# Reshaping a nanobody against a Tenacibaculum PLAT domain protein

Our target is a PLAT domain-containing protein from Tenacibaculum: MKEYLIWILLFTTATSSAQEKVFLNSGKTFKIEKKYYVNEIILNSDSTFIQRYYEFREKNGIESYKNSVPEIESNGTYSKSGKYYLFDQKSPNDFVNDYFKLTENKLIYLYCREGKWRKGARFKLKSE

Our starting nanobody, numbered sequentially along the chain, is: QVQLQESGGGLVQPGGSLRLSCAASGSISSFNTMGWYRQAPGKQRELVAAILTETNPDYADSVKGRFTISRDNAKNTVYLQMNSLKPEDTAVYYCTADFPPRGVIYWGQGTQVTVSS

Predicted complex (target, then binder):
């Protein structure tokens, strides 16, 4: 019985805060009703990422999106692939991973269509 | 390249039911939404139903309560269950896959639904 008390004393782990860069792309959707969206890509210094998609009925949802639950969320690691980066997410079979390009203050989404690289959404680095 | 193949269209009497299926293949990213549009002769294409997650469908008012959209992520397949069909539901139905980070929508070739006595 005495051994259980020793094992219950929890250790505290110092979590070093990984530097994160938050990239945002937002706008209007053209669905059955007009909605507003936020695409969020978070790149962490430990080479992990989080990607989230939000939709809102009101435009003010864009500025306060962090108070909402994302419609879609995925995560994984990212790595350099030549002059581009590759998202490496664990997902159901048959999904492909897309790419991105980084500049000082932008993330440019990249995908392949008909044998050619295409630029997708442009994400701006969130200040602070 | 993404390809979308619709099936399940046909001729049905008013009040009847049909189930449409759409299988997606090719370079499918997990970050997608799927939906159905329809176009009747001489009319503009209209969005009928969309599904962002298995628990977040959206419907046009004209089909609410009669149509149900669902998806099976393991098969990359979306379904449209159409009940209480009316002659005004007659149209070509198109499957779509929307990839927001890519900024592109892919379209199927369409399947005919005809509601007539």
């Amino acid at each position: 019985m005495k051994e259980y008390l020793i094992w219950i004393l929890l250790f505290t782990t110092a979590t070093s805060s990984a530097q994160e860069k938050v990239f945002l792309n937002s706008g209007k959707t053209f669905k059955i009703e007009k909605k507003y969206y936020v695409n969020e890509i978070i790149l962490n210094s430990d080479s992990t990422f989080i990607q989230r998609y939000y939709e809102f009925r009101e435009k003010n949802g864009i500025e306060s999106y962090k108070n909402s639950v994302p419609e879609i969320e995925s995560n994984g690691t990212y790595s350099k692939s030549g002059k581009y980066y590759l998202f490496d997410q664990k997902s159901p079979n048959d999904f492909v991973n897309d790419y991105f390009k980084l500049t000082e203050n932008k993330l440019i989404y990249l995908y392949c269509r008909e044998g050619k690289w295409r630029k997708g959404a442009r994400f701006k680095l969130k200040s602070e | 390249q993404v390809q979308l193949q619709e099936s399940g269209g046909g001729l049905v009497q008013p009040g009847g039911s049909l189930r449409l299926s759409c299988a997606a293949s090719g370079s499918i990213s997990s970050f997608n939404t799927m939906g159905w549009y329809r176009q009747a002769p001489g009319k503009q294409r209209e969005l009928v139903a969309a599904i962002l997650t298995e628990t977040n469908p959206d419907y046009a008012d004209s089909v609410k309560g009669r149509f149900t959209i669902s998806r099976d992520n393991a098969k990359n397949t979306v379904y449209l269950q159409m009940n209480s069909l009316k002659p005004e539901d007659t149209a070509v139905y198109y499957c779509t896959a929307d990839f927001p980070p890519r900024g592109v929508i892919y379209w199927g070739q369409g399947t005919q639904v005809t509601v007539s006595s």

Every structure here is predicted, and every verdict on binding is computed from those structures rather than measured.

## 1. I28T+F31Y+N56D+P100E

With I28T+F31Y+N56D+P100E, the nanobody's predicted hold on the target loosens dramatically. In the starting binder, I28 rests against target F95, F31 and P100 both meet target Y53, and N56 hydrogen-bonds to target E71.

The variant cannot be placed reliably, so we have no new contacts to read. An aspartate beside target E71 might be repelled, but we cannot single out one change. The starting design remains our parent sequence, the best so far and the one we build on.

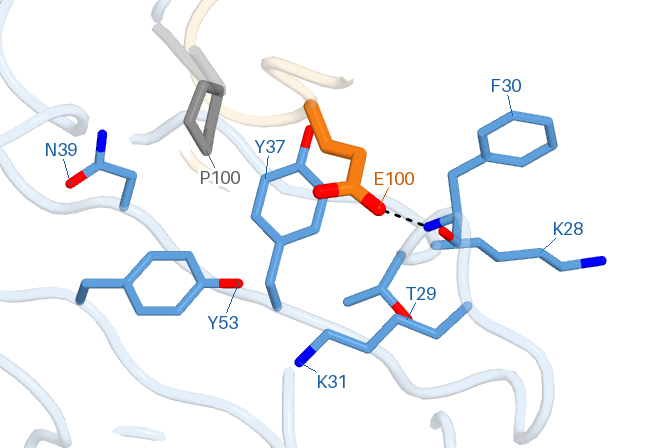
P100E is shown near target K31, N39 and Y53, with the old side chain in gray, the new one in orange and target residues in blue. These views use one predicted model apiece and draw its polar contacts as dashes; the description keeps to bonds found in a majority of the models.

## 2. I28T

The predicted effect of I28T alone on binding, judged against the parent sequence, is about neutral. In CDR1, isoleucine lies against target F95 and shares a backbone hydrogen bond with V96. The smaller, more polar threonine only grazes V96, while binder T33 gains contact with target K31. So the isoleucine seems dispensable, though we keep it.

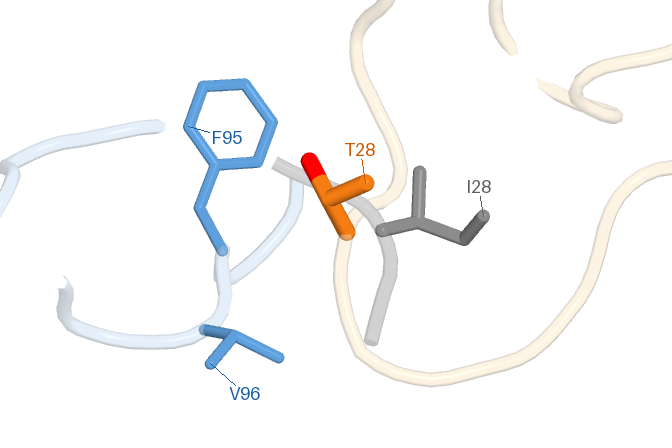
I28T is shown beside target F95 and V96.

## 3. R102K

Benchmarked against the parent sequence, R102K ranks far lower for predicted binding. This CDR3 arginine forms a salt bridge with target D98 and leans on Y109 and Y111. Lysine only skims target D98, Y111 and G120, and hydrogen bonds rearrange over in CDR2.

Why should such a conservative change cost so much? Charge alone is probably not enough: arginine's flat guanidinium group can pair with a carboxylate while lying against aromatic rings.

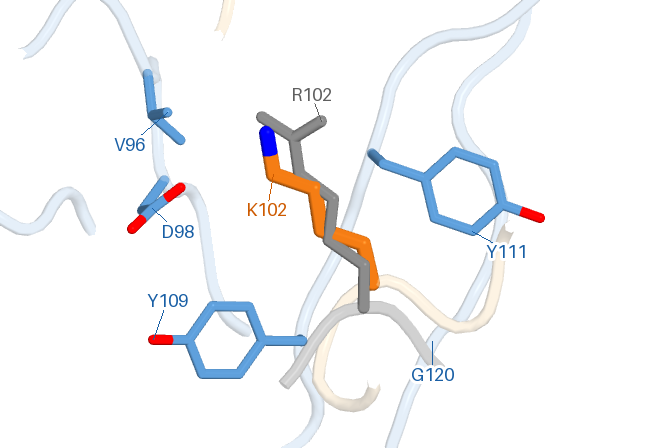
R102K is shown with target D98, Y109, Y111 and G120.

## 4. F31K

With F31K, the modelled hold on the target is essentially unchanged. The CDR1 phenylalanine covers target Q51, R52, Y53, I72 and E73. Lysine runs along target I72, E73 and S74 and hydrogen-bonds to the E73 backbone, while binder T33 gains a hydrogen bond to target K31. Those polar contacts may offset the missing ring, but the parent sequence keeps its phenylalanine.

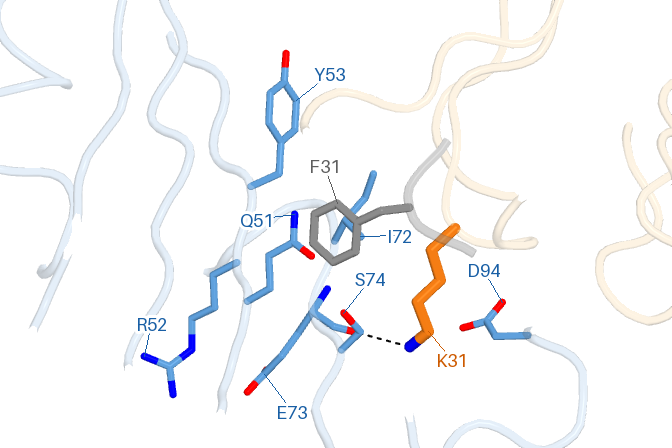
F31K is shown among target Q51, Y53, I72, E73 and S74.

## 5. N56F

The effect of N56F is a reduction in predicted binding relative to the parent sequence. Asparagine, in CDR2, donates a hydrogen bond to target E71. Phenylalanine has no such donor and hardly meets that residue. We have apparently traded a useful polar contact for a ring with little to rest on, so N56 stays.

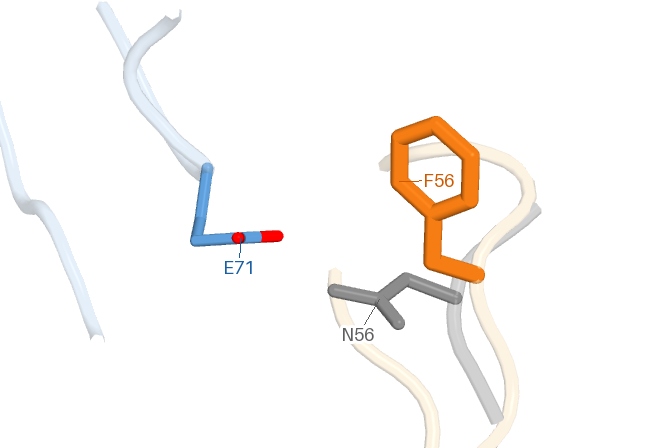
N56F is shown next to target E71.

## 6. S29N+F31R+D58Q+Y59W

Set against the parent sequence, S29N+F31R+D58Q+Y59W ranks lower for computed binding. In CDR1, N29 now meets target D94, and R31 forms a salt bridge with that same aspartate, keeping target I72 but leaving Q51, R52 and Y53. In CDR2, Q58 still contacts target I32, which W59 only brushes, as the tyrosine does. The new contacts apparently fail to cover the losses, though we cannot assign the cost to one change.

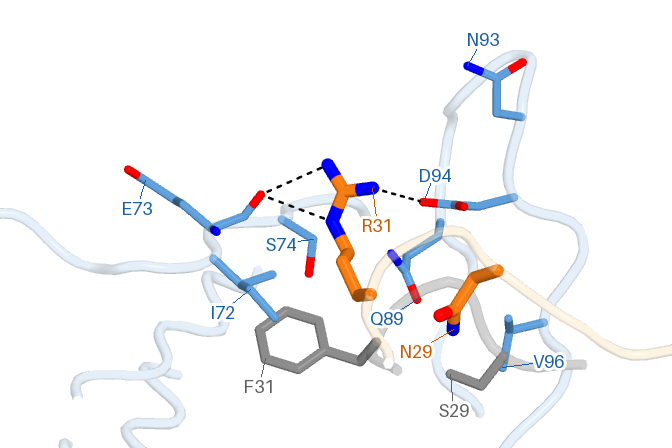
F31R and S29N are shown with target I72, S74 and D94.

## 7. P101Q

With P101Q, the binder's expected grip stays about the same. Both residues at this CDR3 position touch target Y109 and share a backbone hydrogen bond with A121. Glutamine adds a hydrogen bond to target N39, but that may only repay the cost of taking its amide out of water. The parent sequence stands.

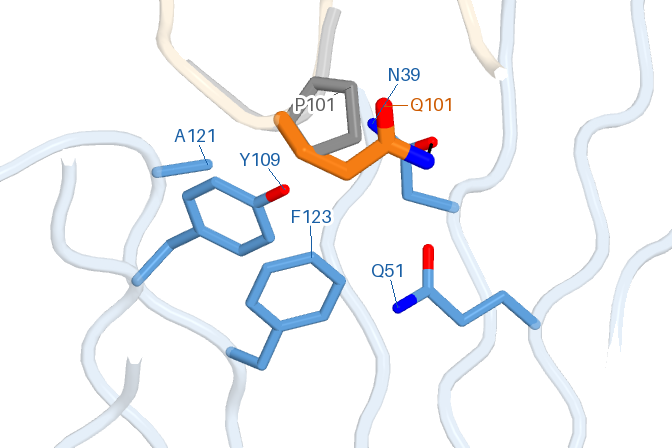
P101Q is shown with target N39, Y109 and A121.

## 8. L52D

The effect of L52D on predicted binding is a steep drop from the parent sequence. This CDR2 leucine sits against target Y53 and E71, and with aspartate there is no trustworthy arrangement of the complex. The likely problem is twofold: we remove a hydrophobic partner for the tyrosine, and we put a negative charge beside a glutamate.

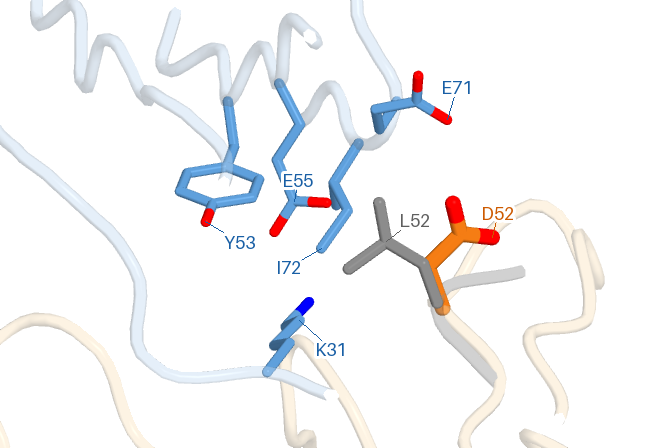
L52D, laid onto the earlier design's pose, is shown near target Y53, E55, E71 and I72.

## 9. P101L

Benchmarked against the parent sequence, P101L ranks higher for predicted binding. Leucine preserves the contact with target Y109 and the backbone hydrogen bond with A121, and it also reaches F123. Next door, binder R102 loses its contact with target Y109.

Recall that glutamine brings no gain here. The comparison suggests that this aromatic patch rewards a well-fitted hydrocarbon more than an extra hydrogen bond. We carry P101L forward.

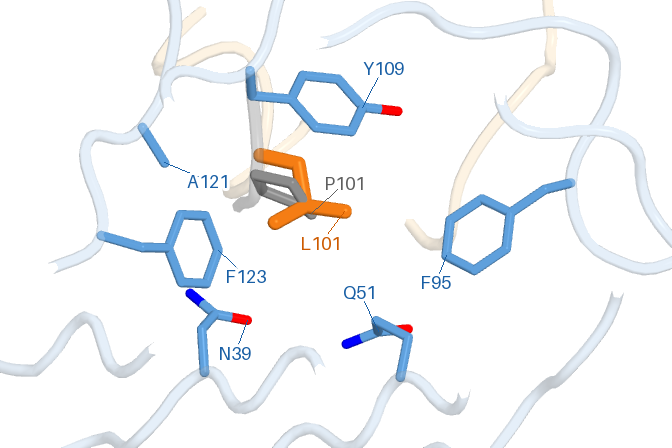
P101L is shown with target Y109, A121 and F123.

## 10. S30G+N32V+M34L+G103E

With S30G+N32V+M34L+G103E, the predicted hold tightens over the new parent sequence. In CDR3, G103 has no lasting contact, whereas E103 lies against target G120 and A121. In CDR1, position 30 goes from grazing target D98 and Y109 to grazing F95, and positions 32 and 34 have no stable contact before or after. Binder S29 loses a hydrogen bond to target D98, and F31 leaves target Q51.

The added surface at 103 is a plausible explanation, but the other changes could matter by shaping CDR1. All four go forward together.

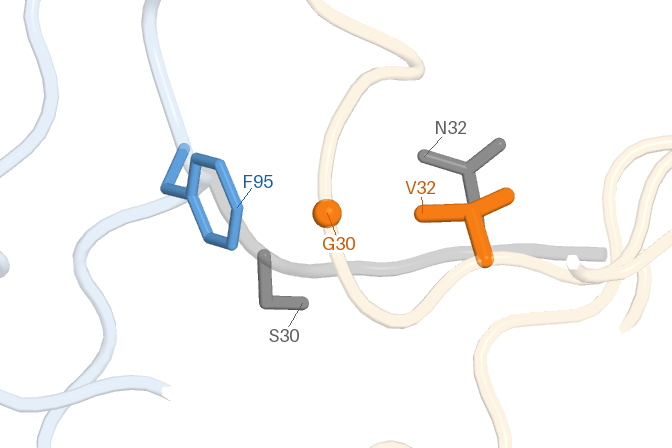
S30G and N32V are shown with target F95, the old binder laid onto the new pose.

## 11. L101M

The effect of L101M, judged against the parent sequence, is weaker predicted binding. Methionine keeps leucine's contacts with target N39, Y109, F123 and A121, and even adds Q51. The contacts alone therefore do not explain the loss. Perhaps the flexible methionine costs more to hold in place than the branched leucine, which we retain.

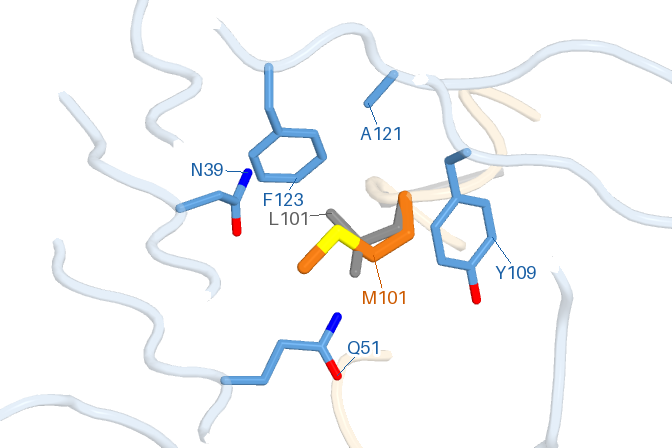
L101M is shown among target N39, Q51, Y109 and F123.

## 12. L101P

Compared with the parent sequence, the reversion L101P ranks lower for modelled binding. Proline keeps target Y109 and the backbone bond to A121 but gives up N39 and F123. Binder F31 and L52 also lose target Y53, although CDR1 gains hydrogen bonds to target N93 and D94. As in step 9, leucine's reach seems to matter.

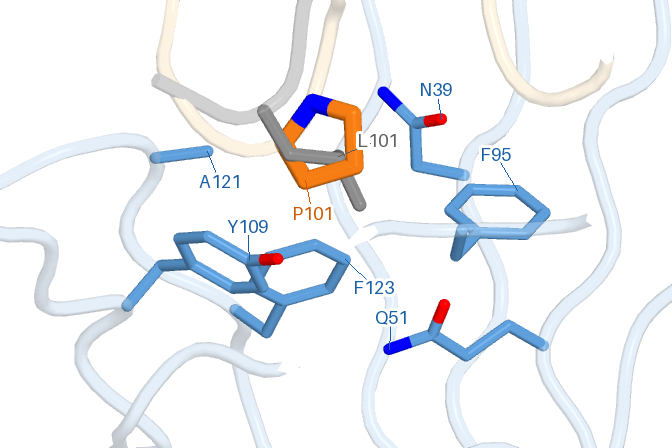
L101P is shown with target N39, Y109, A121 and F123.

## 13. P100I

With P100I, the computed hold on the target tightens. In the current parent sequence, this CDR3 proline makes only glancing contact with target A121. Isoleucine settles against target Y53, and binder F31 regains target Q51, R52 and E73. A branched hydrophobic side chain suits a tyrosine ring, and it may also help seat CDR1 nearby. P100I joins the parent sequence.

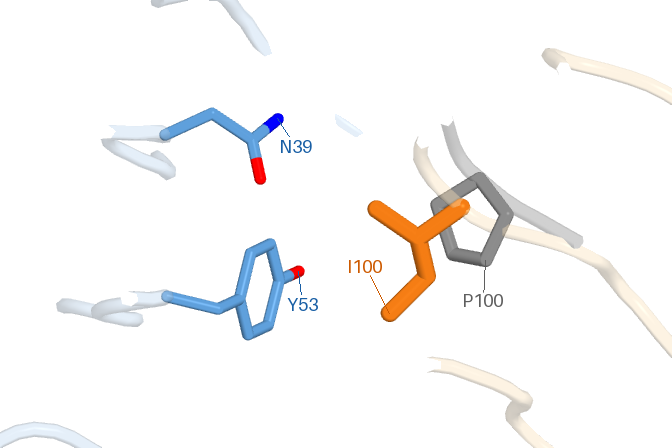
P100I is shown beside target N39 and Y53.

## 14. S29E+L52F+L101I+E103M

The effect of S29E+L52F+L101I+E103M is a large reduction in predicted binding. Binder position 29 loses target D94, possibly through charge repulsion. I101 keeps target Y109 and F123 but no longer reaches N39 or Q51, while F52 and M103 keep their predecessors' partners.

Elsewhere, binder N56 loses its hydrogen bond to target E71, and binder D58 its salt bridge with target K35. The losses span all three loops, so we cannot blame any one change, and none is kept.

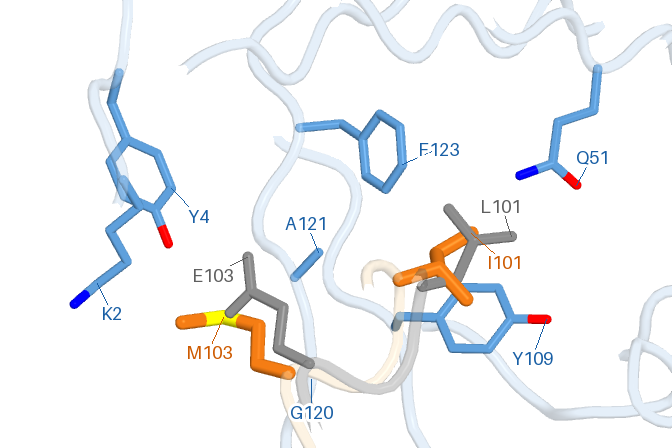
L101I and E103M are shown with target Q51, Y109, G120, A121 and F123.

## 15. A50F+L101N+R102Q+E103Q

Benchmarked against the parent sequence, A50F+L101N+R102Q+E103Q ranks lower for predicted binding. In CDR2, F50 reaches target K31 and I32, where alanine has no steady partner. In CDR3, N101 hydrogen-bonds to target N39 and Q51 but leaves F123, Q102 keeps target Y111 but loses the D98 salt bridge, and Q103 keeps only target A121. Earlier steps make positions 101 and 102 reasonable suspects, though this step cannot separate them.

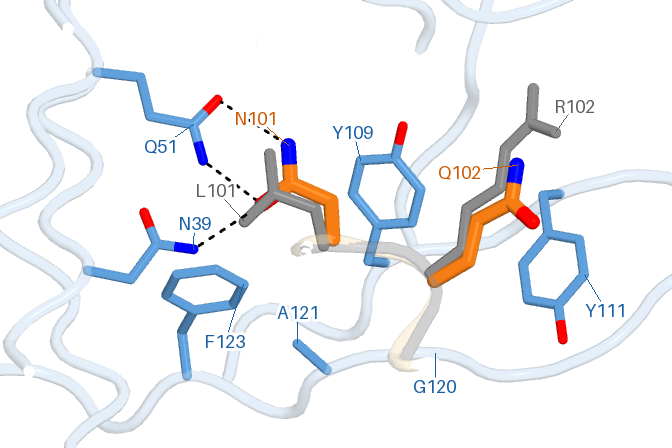
L101N and R102Q are shown with target N39, Q51, Y109, Y111 and F123.

## 16. S27T

With S27T, the predicted hold is much the same. Threonine's extra methyl group turns a faint CDR1 contact with target V96 into a closer one. Binder S29 also gains a hydrogen bond to the backbone of target D94, and binder V104 meets target Y111. These additions apparently count for little, and the parent sequence keeps its serine.

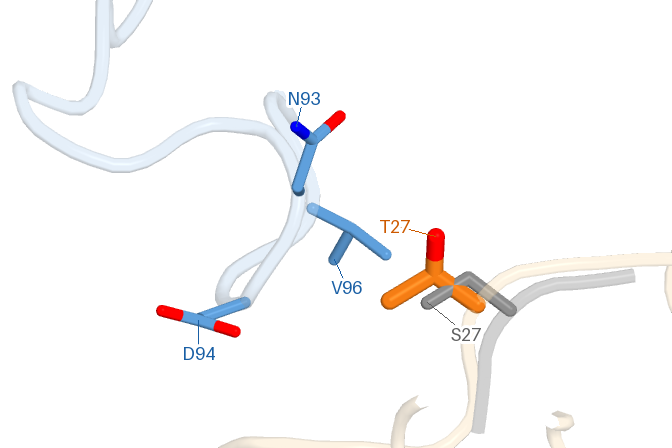
S27T is shown near target N93, D94 and V96.

## What this target wants from a binder

Our best design comes from step 13 and carries S30G+N32V+M34L+P100I+P101L+G103E. Its predicted binding is far better than that of the start, and its interface is modelled with confidence.

Here is its sequence: QVQLQESGGGLVQPGGSLRLSCAASGSISGFVTLGWYRQAPGKQRELVAAILTETNPDYADSVKGRFTISRDNAKNTVYLQMNSLKPEDTAVYYCTADFILREVIYWGQGTQVTVSS

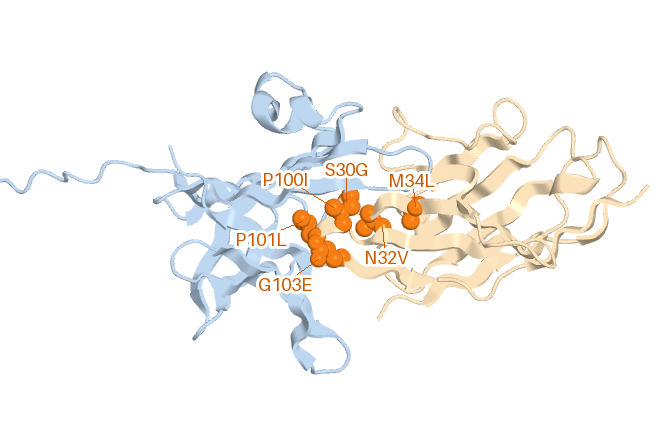
The whole final complex is shown with the target in pale blue, the binder in pale orange and the side chains that differ from the start as orange spheres.

So what do the predictions favor? In CDR3, they favor isoleucine at 100 against target Y53, and leucine at 101 against target Y109 and F123, with its backbone bonded to A121. They favor arginine at 102, paired with target D98 and resting on Y111. Glutamate at 103 lies along target G120 and A121, although its support comes only from a group of changes.

In CDR2, they favor leucine at 52 against target Y53 and I72, and a hydrogen-bond donor at 56 for target E71. Binder D58 pairs with target K35, and framework L47 covers target K31 and I32, but neither is tested alone. CDR1 looks more forgiving: F31 makes broad contact, yet lysine does about as well, and threonine is tolerated at 27 or 28.

The predictions argue against aspartate at binder position 52, phenylalanine at 56, lysine at 102, and exchanging leucine at 101 for methionine or proline. Overall, they favor well-fitted aliphatic side chains on the target's aromatic patches, with the polar links to target D98 and E71 left intact.